# Side-chain substitutions in an antibody Fv against a DUF7489 protein

The target was a DUF7489 domain-containing protein from Catenulispora, possibly just one domain of it.

Target sequence: MFSLRRSHRNEAWEGMVVDKKRGMTDGSSMYFYLKVRVSDGSTKRVRVHRDLWKTLEDGDTVVKAAGAEPVKK

Starting Fv: VH: QVQLKESGPGLVAPSQSLSITCTVSGLSGGIYIDNWVRQPPGKGLEWLGMIYKNGNTSYNSTLKSRLSISKDNSKSQIFLKMNSLQTIDDARYYCVRERFLRNLLAYWGQGTLVTVSA VL: QAVVTQESALTTSPGETVTLTCRSSTGAVKTGRFANWVQEKPDHLFTGLIGAKGRRVPGVPARFSGSLIGDKAALTITGAQTEDEAIYFCALLYDNLWVFGGGTKLTVL

This is the structural model for those sequences.
């Protein structure tokens, strides 16, 4: 067990979608990813629910509040 | 209106360092990123690097070992330092304010000419 | 290392529609490259024109528009004017690195 746990839920950020990708687990389950250029200079690969992923296009703004899921702005 | 003005040394001896200051006047709302770009005489544009509002930086991969970008938000100034200048670094150097949410290289300074004397 | 390629020169006439293009060596130019267009006029006067998704800088004339056409980014000037004679650069974003094209000299005769 890792001695440190990253707290993704408490992060807050705003950024722009650079790319959208989807992938598959070894069990044929789909994952949905965004590559986001964040306003602080970082780049994030963010897993999101299919419904959000389908509503976003490259160039759209995505906002994540602390303790919340990302949403389209 | 946002205005940018570069101030640099003009002449630099070979192997010395270049320091340029960009002073931004006028109010910029929203999220911005400040970029440095140069244009050698008779040639096109070369992007050098950028600094985010929070101080994070990104650099041209071929030049990054010689570059440092910093800023002083309280004075609305952005700084470019480049080490080990040679005549290939002759150029007009520009600061450029990017509007982040539009990914827009919107506001350009007049540029400052830098010549590396042989 | 990505290379961004533009026509070296184009000629048009007042009132004509002209399209400048911007190609990436890495493949089709997608929206996530955030194509930018910048105008250079004498003496070394640079003005941003168009940003991501064709967003125009405030004050830029409506005759300037940006789009993606085929695999390239494009700047279209609808109804070119003599003052549009300039050098036009495109820039594409690659993982927080901007790369400029070589510039297109537009002549308006």
């Amino acid at each position: 067990m890792f001695s440190l746990r990253r707290s993704h839920r408490n992060e807050a950020w705003e950024g722009m979608v650079v790319d959208k990708k989807r992938g598959m687990t070894d069990g044929s389950s789909m994952y949905f990813y965004l590559k986001v250029r964040v306003s602080d200079g970082s780049t994030k690969r963010v897993r999101v629910h299919r419904d959000l992923w389908k509503t976003l296009e490259d160039g759209d703004t995505v906002v994540k509040a602390a303790g919340a899921e990302p949403v389209k702005k | 209106q946002v205005q940018l003005k570069e101030s640099g040394p003009g002449l630099v001896a070979p192997s010395q360092s270049l320091s340029i200051t960009c002073t931004v006047s006028g109010l910029s709302g929203g999220i911005y990123i400040d970029n440095w770009v140069r244009q050698p005489p008779g040639k096109g544009l070369e992007w050098l690097g950028m600094i985010y509002k929070n101080g994070n930086t990104s650099y041209n991969s071929t030049l990054k070992s010689r570059l440092s970008i910093s800023k002083d938000n309280s004075k609305s100034q952005i700084f470019l330092k480049m080490n080990s200048l040679q005549t290939i670094d002759d150029a007009r150097y520009y600061c450029v304010r990017e509007r982040f949410l539009r990914n827009l290289l919107a506001y350009w300074g007049q540029g400052t000419l830098v010549t590396v004397s042989a | 290392q990505a290379v961004v390629t533009q026509e070296s020169a184009l000629t048009t006439s007042p009132g004509e529609t002209v399209t400048l293009t911007c190609r990436s060596s890495t493949g089709a130019v997608k929206t996530g490259r955030f194509a930018n267009w910048v105008q250079e006029k004498p003496d070394h006067l640079f003005t941003g024109l168009i940003g991501a998704k064709g967003r125009r800088v405030p004050g830029v004339p409506a005759r300037f528009s940006g789009s993606l056409i085929g695999d390239k980014a494009a700047l279209t000037i609808t109804g070119a004017q003599t003052e549009d004679e300039a050098i036009y650069f495109c820039a594409l974003l690659y993982d927080n690195l901007w790369v400029f094209g070589g510039g297109t000299k537009l002549t308006v005769l």

The site comprised strand residues Glu14 to Val18, Lys35, Arg37, Val38, Gly41 and Gly59 to Thr61, with loop residues Ser39, Asp40, Glu57 and Asp58. Below, H: and L: mark the antibody's heavy and light chains, each numbered sequentially; target residues have no prefix. Every structure and binding outcome came from prediction, not measurement.

Each candidate was built on the current lead, initially the starting Fv, and compared with it.

## Candidate 1

Applied to the current lead, H:Tyr52Trp and L:Asn96Thr strongly disfavored predicted binding. H:Tyr52 (CDR-H2) had packed against Ser39, Asp40 and Gly41, while L:Asn96 (CDR-L3) hydrogen-bonded to Thr43 and the Gly41 backbone. Both had also hydrogen-bonded to Arg37. No reliable pose emerged, perhaps because tryptophan was too bulky or threonine too short.

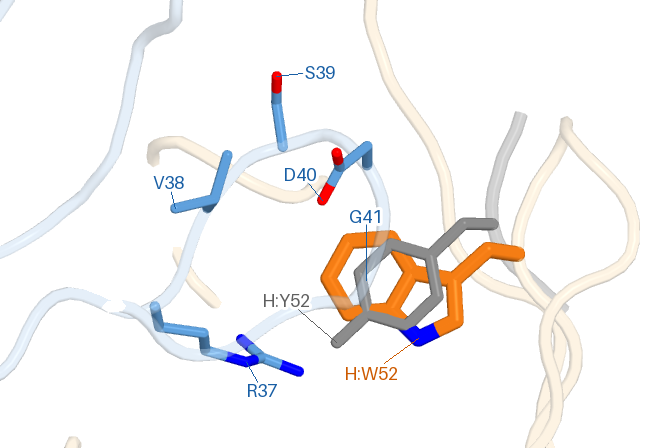
H:Tyr52Trp near Arg37 to Gly41, with the old side chain gray, the new one orange and target residues blue. Each close-up shows one of several predicted models, with close polar atoms joined by dashes; some don't hold up in repeat predictions, and the text doesn't count them.

## Candidate 2

Predicted affinity after H:Asn54Asp and H:Phe100Ala was greatly reduced, and the binding mode became uncertain. H:Phe100 (CDR-H3) had covered Gly15, Met16 and Arg37 to Ser39, a surface alanine could hardly span. H:Asn54 had rested against Asp40, which an aspartate might repel.

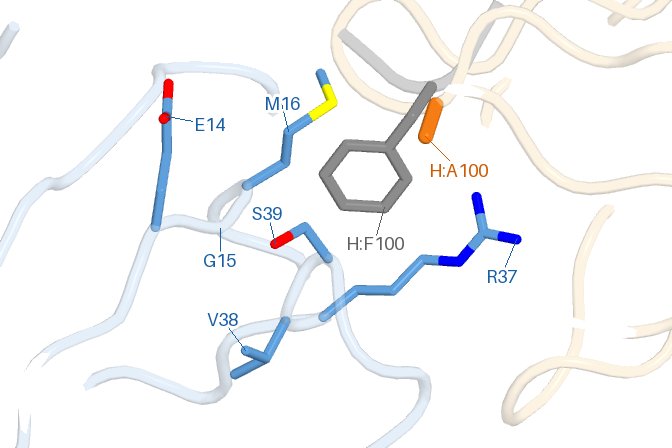
H:Phe100Ala, overlaid on the earlier pose, near Gly15, Met16 and Arg37.

## Candidate 3

With H:Ile31Phe and H:Glu98Asp, binding was expected to decrease sharply. H:Ile31 (CDR-H1) had touched Ser39, and H:Glu98 (CDR-H3) had formed a salt bridge with Arg37. Aspartate kept the charge but shortened its reach, a possible cause, although the model gave no dependable pose to check.

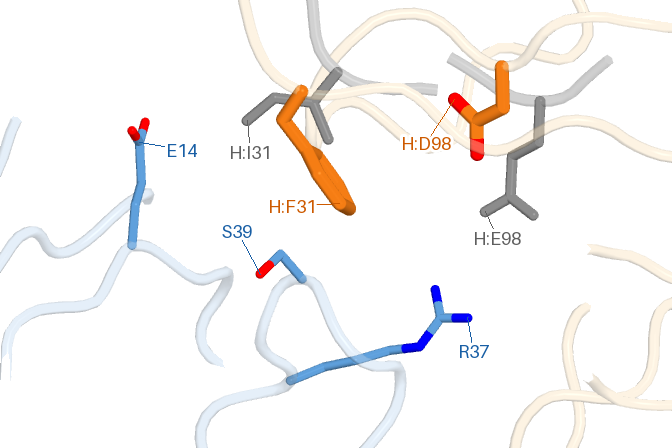
H:Ile31Phe and H:Glu98Asp with Glu14, Arg37 and Ser39.

## Candidate 4

H:Glu98Gln and H:Leu101Ile would probably have compromised binding. Neutral glutamine lost the salt bridge, and Arg37 also lost contacts with H:Tyr52, H:Phe100 and L:Leu93, despite new packing from L:Asn96. Isoleucine, like the leucine before it, only grazed Glu14 and Thr61. Together with candidate 3, this suggested that H:98 needed both charge and length.

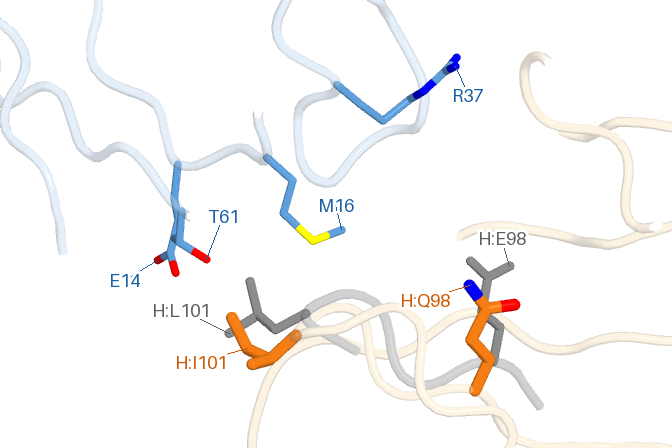
H:Glu98Gln and H:Leu101Ile with Glu14, Met16, Arg37 and Thr61.

## Candidate 5

Owing to H:Tyr52Phe and H:Leu101His, the modelled complex strengthened. Phenylalanine gave up the hydrogen bond to Arg37 but still packed against Ser39 to Gly41. In CDR-H3, histidine turned leucine's glancing contact into hydrogen bonds with Glu14 and Thr61, plausibly because a polar ring suited these polar neighbors. Neither substitution was tested alone, and both were carried forward in the new lead.

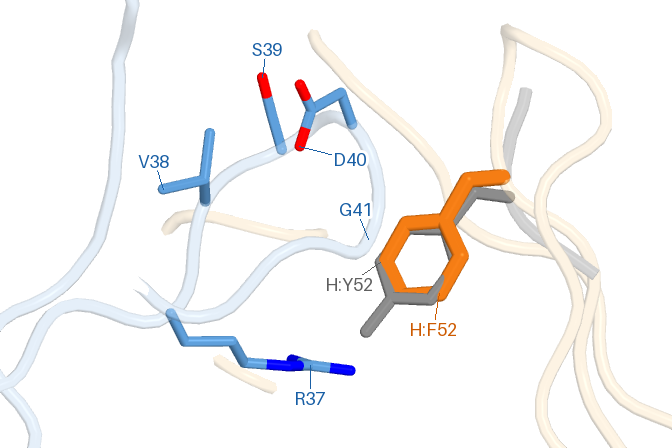
H:Tyr52Phe beside Arg37 to Gly41.

## Candidate 6

Per the model, binding after L:Thr31His and L:Phe34Tyr, both in CDR-L1, moved downward. Histidine packed against Asp58 as threonine had. Tyrosine exchanged phenylalanine's contact with Val18 for packing on Met16 and a hydrogen bond to the Val17 backbone. The lost nonpolar contact may have mattered, but the contacts offered no clear explanation.

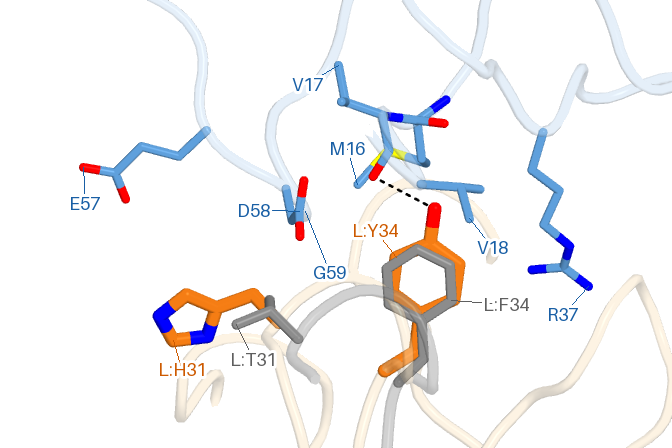
L:Thr31His and L:Phe34Tyr near Met16, Val17, Val18 and Asp58.

## Candidate 7

The CDR-L3 pair L:Leu93Ile and L:Asn96His strongly disfavored predicted binding, leaving no trustworthy pose. L:Leu93 had packed against Arg37, and L:Asn96 had hydrogen-bonded to it and to the Gly41 backbone. Altered branching or a bulkier polar group may have disturbed that arrangement.

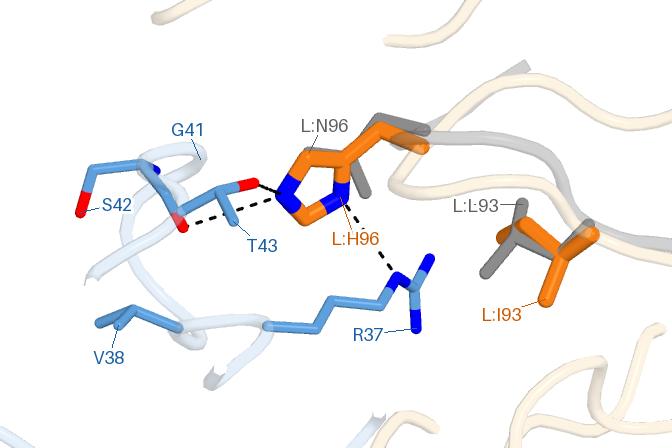
L:Leu93Ile and L:Asn96His near Arg37, Gly41 and Thr43.

## Candidate 8

Computed affinity after H:Phe100Glu and L:Arg55Leu was much reduced, and the Fv could not be placed reliably. L:Arg55 (CDR-L2) had only brushed Met16 and Gly59, whereas H:Phe100 had packed broadly across the strands. As with alanine, losing the aromatic surface seemed the likelier cause.

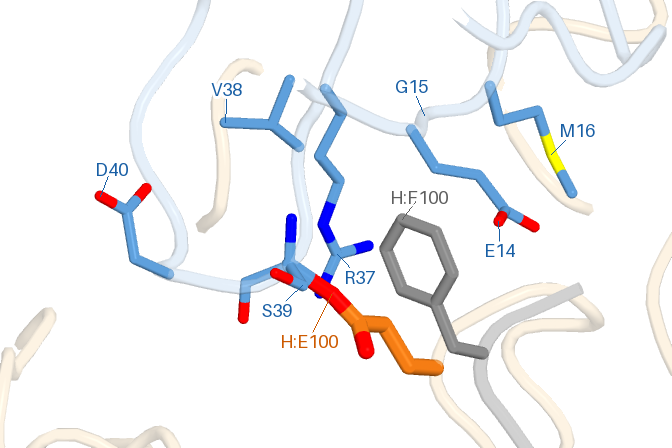
H:Phe100Glu near Glu14 to Met16 and Arg37 to Asp40.

## Candidate 9

With H:Ile33Val and H:Phe52Lys, binding was expected to fall steeply. No convincing pose remained. H:Ile33 had made only marginal contact with Arg37. Lysine replaced the flat ring lying against Ser39 to Gly41 with a flexible chain, whose positive charge may have been unwelcome near Arg37.

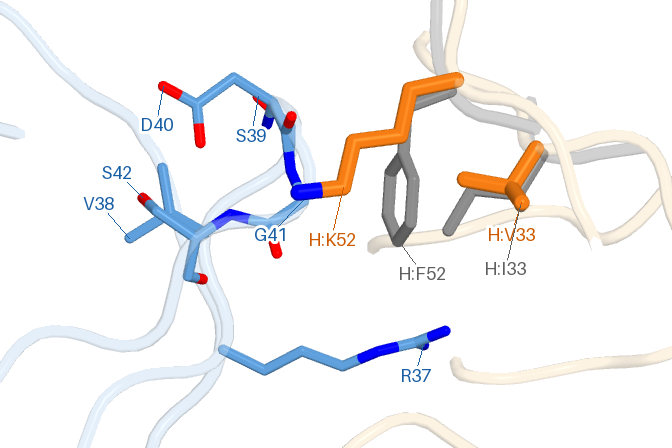
H:Ile33Val and H:Phe52Lys, overlaid on the earlier pose, near Arg37 to Ser42.

## Candidate 10

H:Phe52His and L:Asn96Trp would probably have compromised binding severely. Histidine offered the Ser39 to Gly41 stretch a smaller, more polar ring, while tryptophan replaced the compact amide that had bridged Arg37 and Gly41. Without a credible pose, their effects could not be separated.

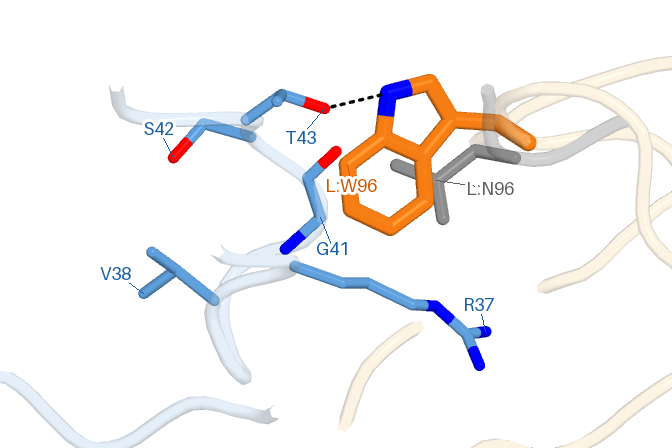
L:Asn96Trp near Arg37, Gly41 and Thr43.

## Candidate 11

Owing to H:Ile33Ser and L:Asn96Ser, the modelled complex weakened greatly. H:Ser33 lost isoleucine's faint contact with Arg37. L:Ser96 merely grazed Gly41 and Thr43, apparently too short to keep asparagine's hydrogen bonds. H:Asn54 also lost a hydrogen bond to the Asp40 backbone, and H:Phe100 no longer packed against Gly15.

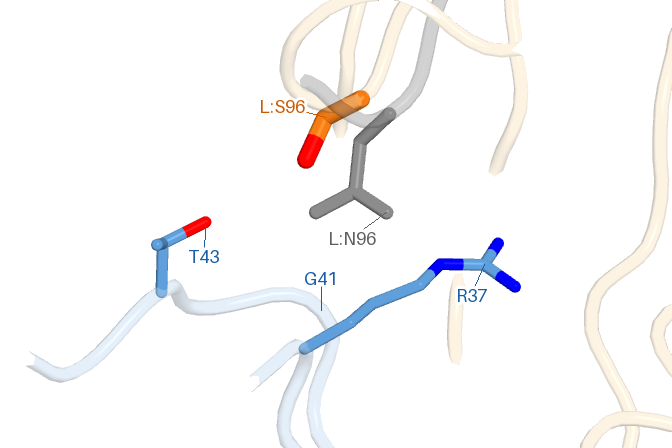
L:Asn96Ser with Arg37, Gly41 and Thr43.

## Candidate 12

Per the model, binding after H:Asn103Arg and L:Asp95Ser moved far downward. In CDR-H3, asparagine had lightly touched Met16 and Arg37; arginine packed against Met16, but the H:Glu98 salt bridge and H:Phe100 packing with Arg37 disappeared. Serine also forfeited the salt bridge between L:Asp95 and Lys35. New contacts with Glu14 and Gly59 apparently could not offset these losses.

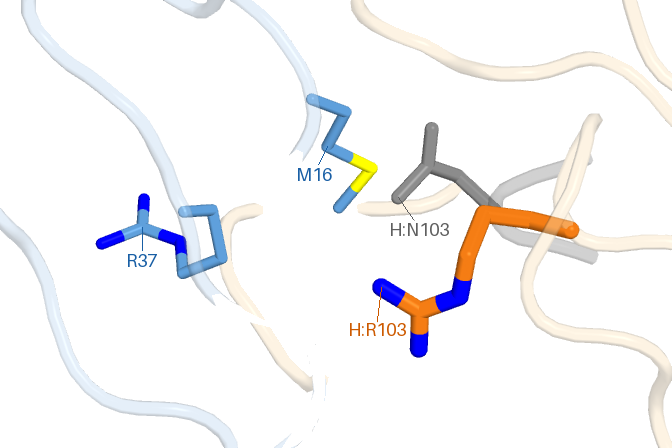
H:Asn103Arg with Met16 and Arg37.

## Candidate 13

Applied to the current lead, H:Asn103Gly and L:Thr31Lys favored predicted binding. Lysine kept threonine's packing against Asp58 and reached Glu57 to form a salt bridge, complementing this acidic loop. Neighboring L:Gly32 gained a backbone hydrogen bond to Asp58. H:Gly103 only brushed Met16 and may have relieved crowding near Arg37. Their individual contributions were unresolved, and both entered the new lead.

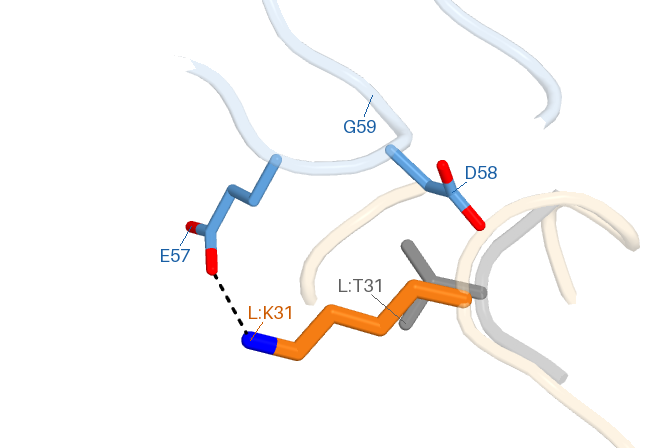
L:Thr31Lys with Glu57, Asp58 and Gly59.

## Candidate 14

Predicted affinity after L:Phe34Lys and L:Asn96Trp was drastically reduced, with no settled pose. L:Phe34 had packed against Met16, Val18 and Gly59, a largely nonpolar patch that probably suited a charged side chain poorly. Tryptophan again replaced the amide bonded to Arg37 and Gly41, so lysine could not be singled out.

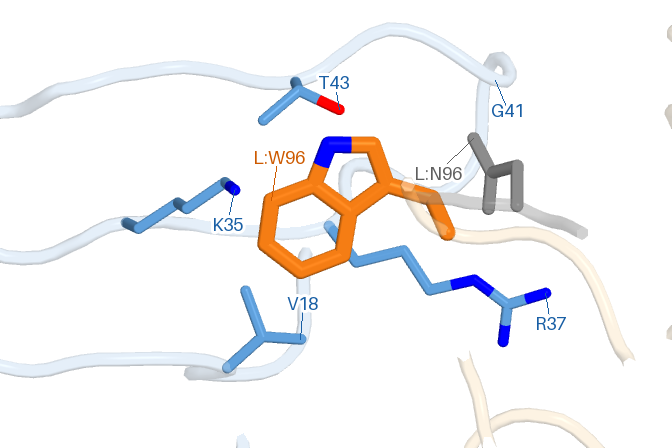
L:Asn96Trp, overlaid on the earlier pose, near Lys35, Arg37, Gly41 and Thr43.

## Candidate 15

With L:Lys31His and L:Asn96Trp, binding was expected to decrease greatly. Histidine contacted Asp58 but lost the Glu57 salt bridge. Tryptophan packed against Arg37, Val38 and Gly41 and hydrogen-bonded to Thr43 and the Gly41 backbone. However, Arg37 lost its hydrogen bond from L:96, its H:Glu98 salt bridge and its H:Phe100 packing, and lay near the like-charged L:Arg33. The large ring may have gained contacts at its neighbors' expense.

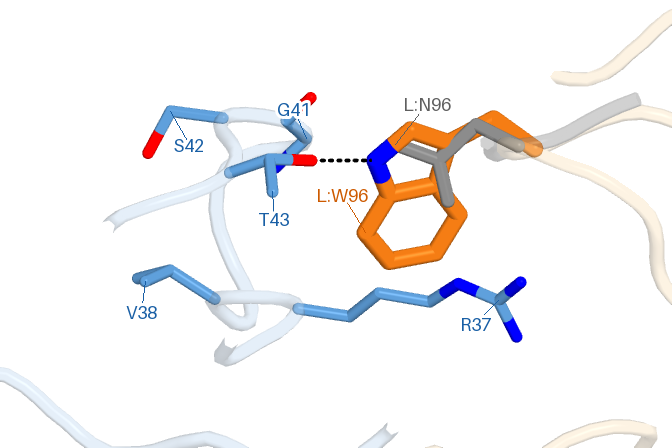
L:Asn96Trp with Arg37, Val38 and Gly41 to Thr43.

## Candidate 16

H:Gly103Thr and L:Leu93Ala would probably have impaired binding badly. Alanine lost leucine's packing against Arg37, while threonine returned a side chain to H:103 that barely reached Met16 and Arg37. Elsewhere, L:Gly32, L:Lys53 and L:Arg55 lost contacts with Asp58, Glu57 and Gly59, respectively, suggesting a wider shift of the light chain.

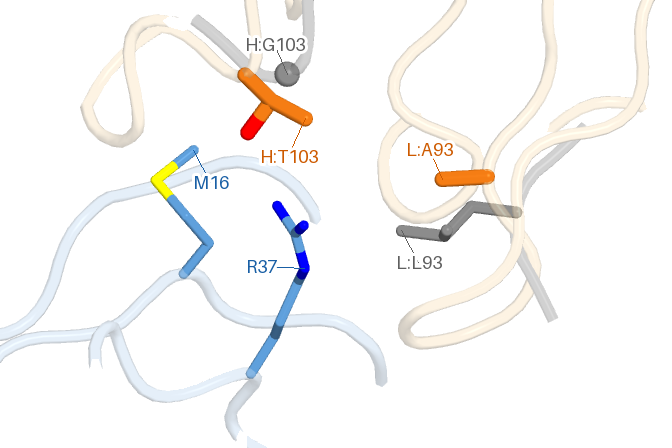
H:Gly103Thr and L:Leu93Ala with Met16 and Arg37.

## What the predictions favored

Candidate 13 was the best overall, carrying H:Tyr52Phe, H:Leu101His, H:Asn103Gly and L:Thr31Lys. Its predicted binding was far better than that of the starting Fv, and its interface was modelled with confidence.

Final Fv: VH: QVQLKESGPGLVAPSQSLSITCTVSGLSGGIYIDNWVRQPPGKGLEWLGMIFKNGNTSYNSTLKSRLSISKDNSKSQIFLKMNSLQTIDDARYYCVRERFHRGLLAYWGQGTLVTVSA VL: QAVVTQESALTTSPGETVTLTCRSSTGAVKKGRFANWVQEKPDHLFTGLIGAKGRRVPGVPARFSGSLIGDKAALTITGAQTEDEAIYFCALLYDNLWVFGGGTKLTVL

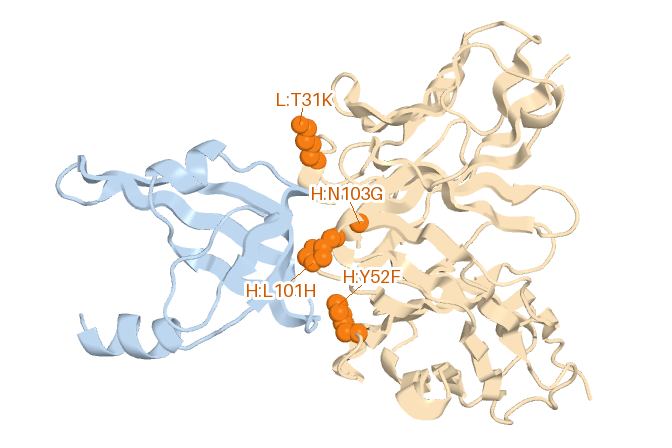
The final complex, with the target pale blue, the Fv pale orange and side chains differing from the start as orange spheres.

Because substitutions came in pairs, preferences at single positions remained inferences. The predictions favored surrounding Arg37 with a long acidic side chain at H:98, a compact amide at L:96 and leucine at L:93, with glycine nearby at H:103. They favored phenylalanine at H:100 across Gly15, Met16 and Arg37 to Ser39, at H:52 against Ser39 to Gly41, and at L:34 over Met16 and Val18.

Around that core, the favored design matched polarity and charge: histidine at H:101 for Glu14 and Thr61, asparagines at H:54 and H:56 for the Asp40 backbone, aspartate at L:95 for Lys35, and lysines at L:31 and L:53 for Glu57 and Asp60.

The changes to avoid, on these predictions, were putting charges in place of the packing rings, shortening or neutralizing the acidic partners, replacing L:Asn96, and adding bulk that gained local contacts while disrupting those around Arg37.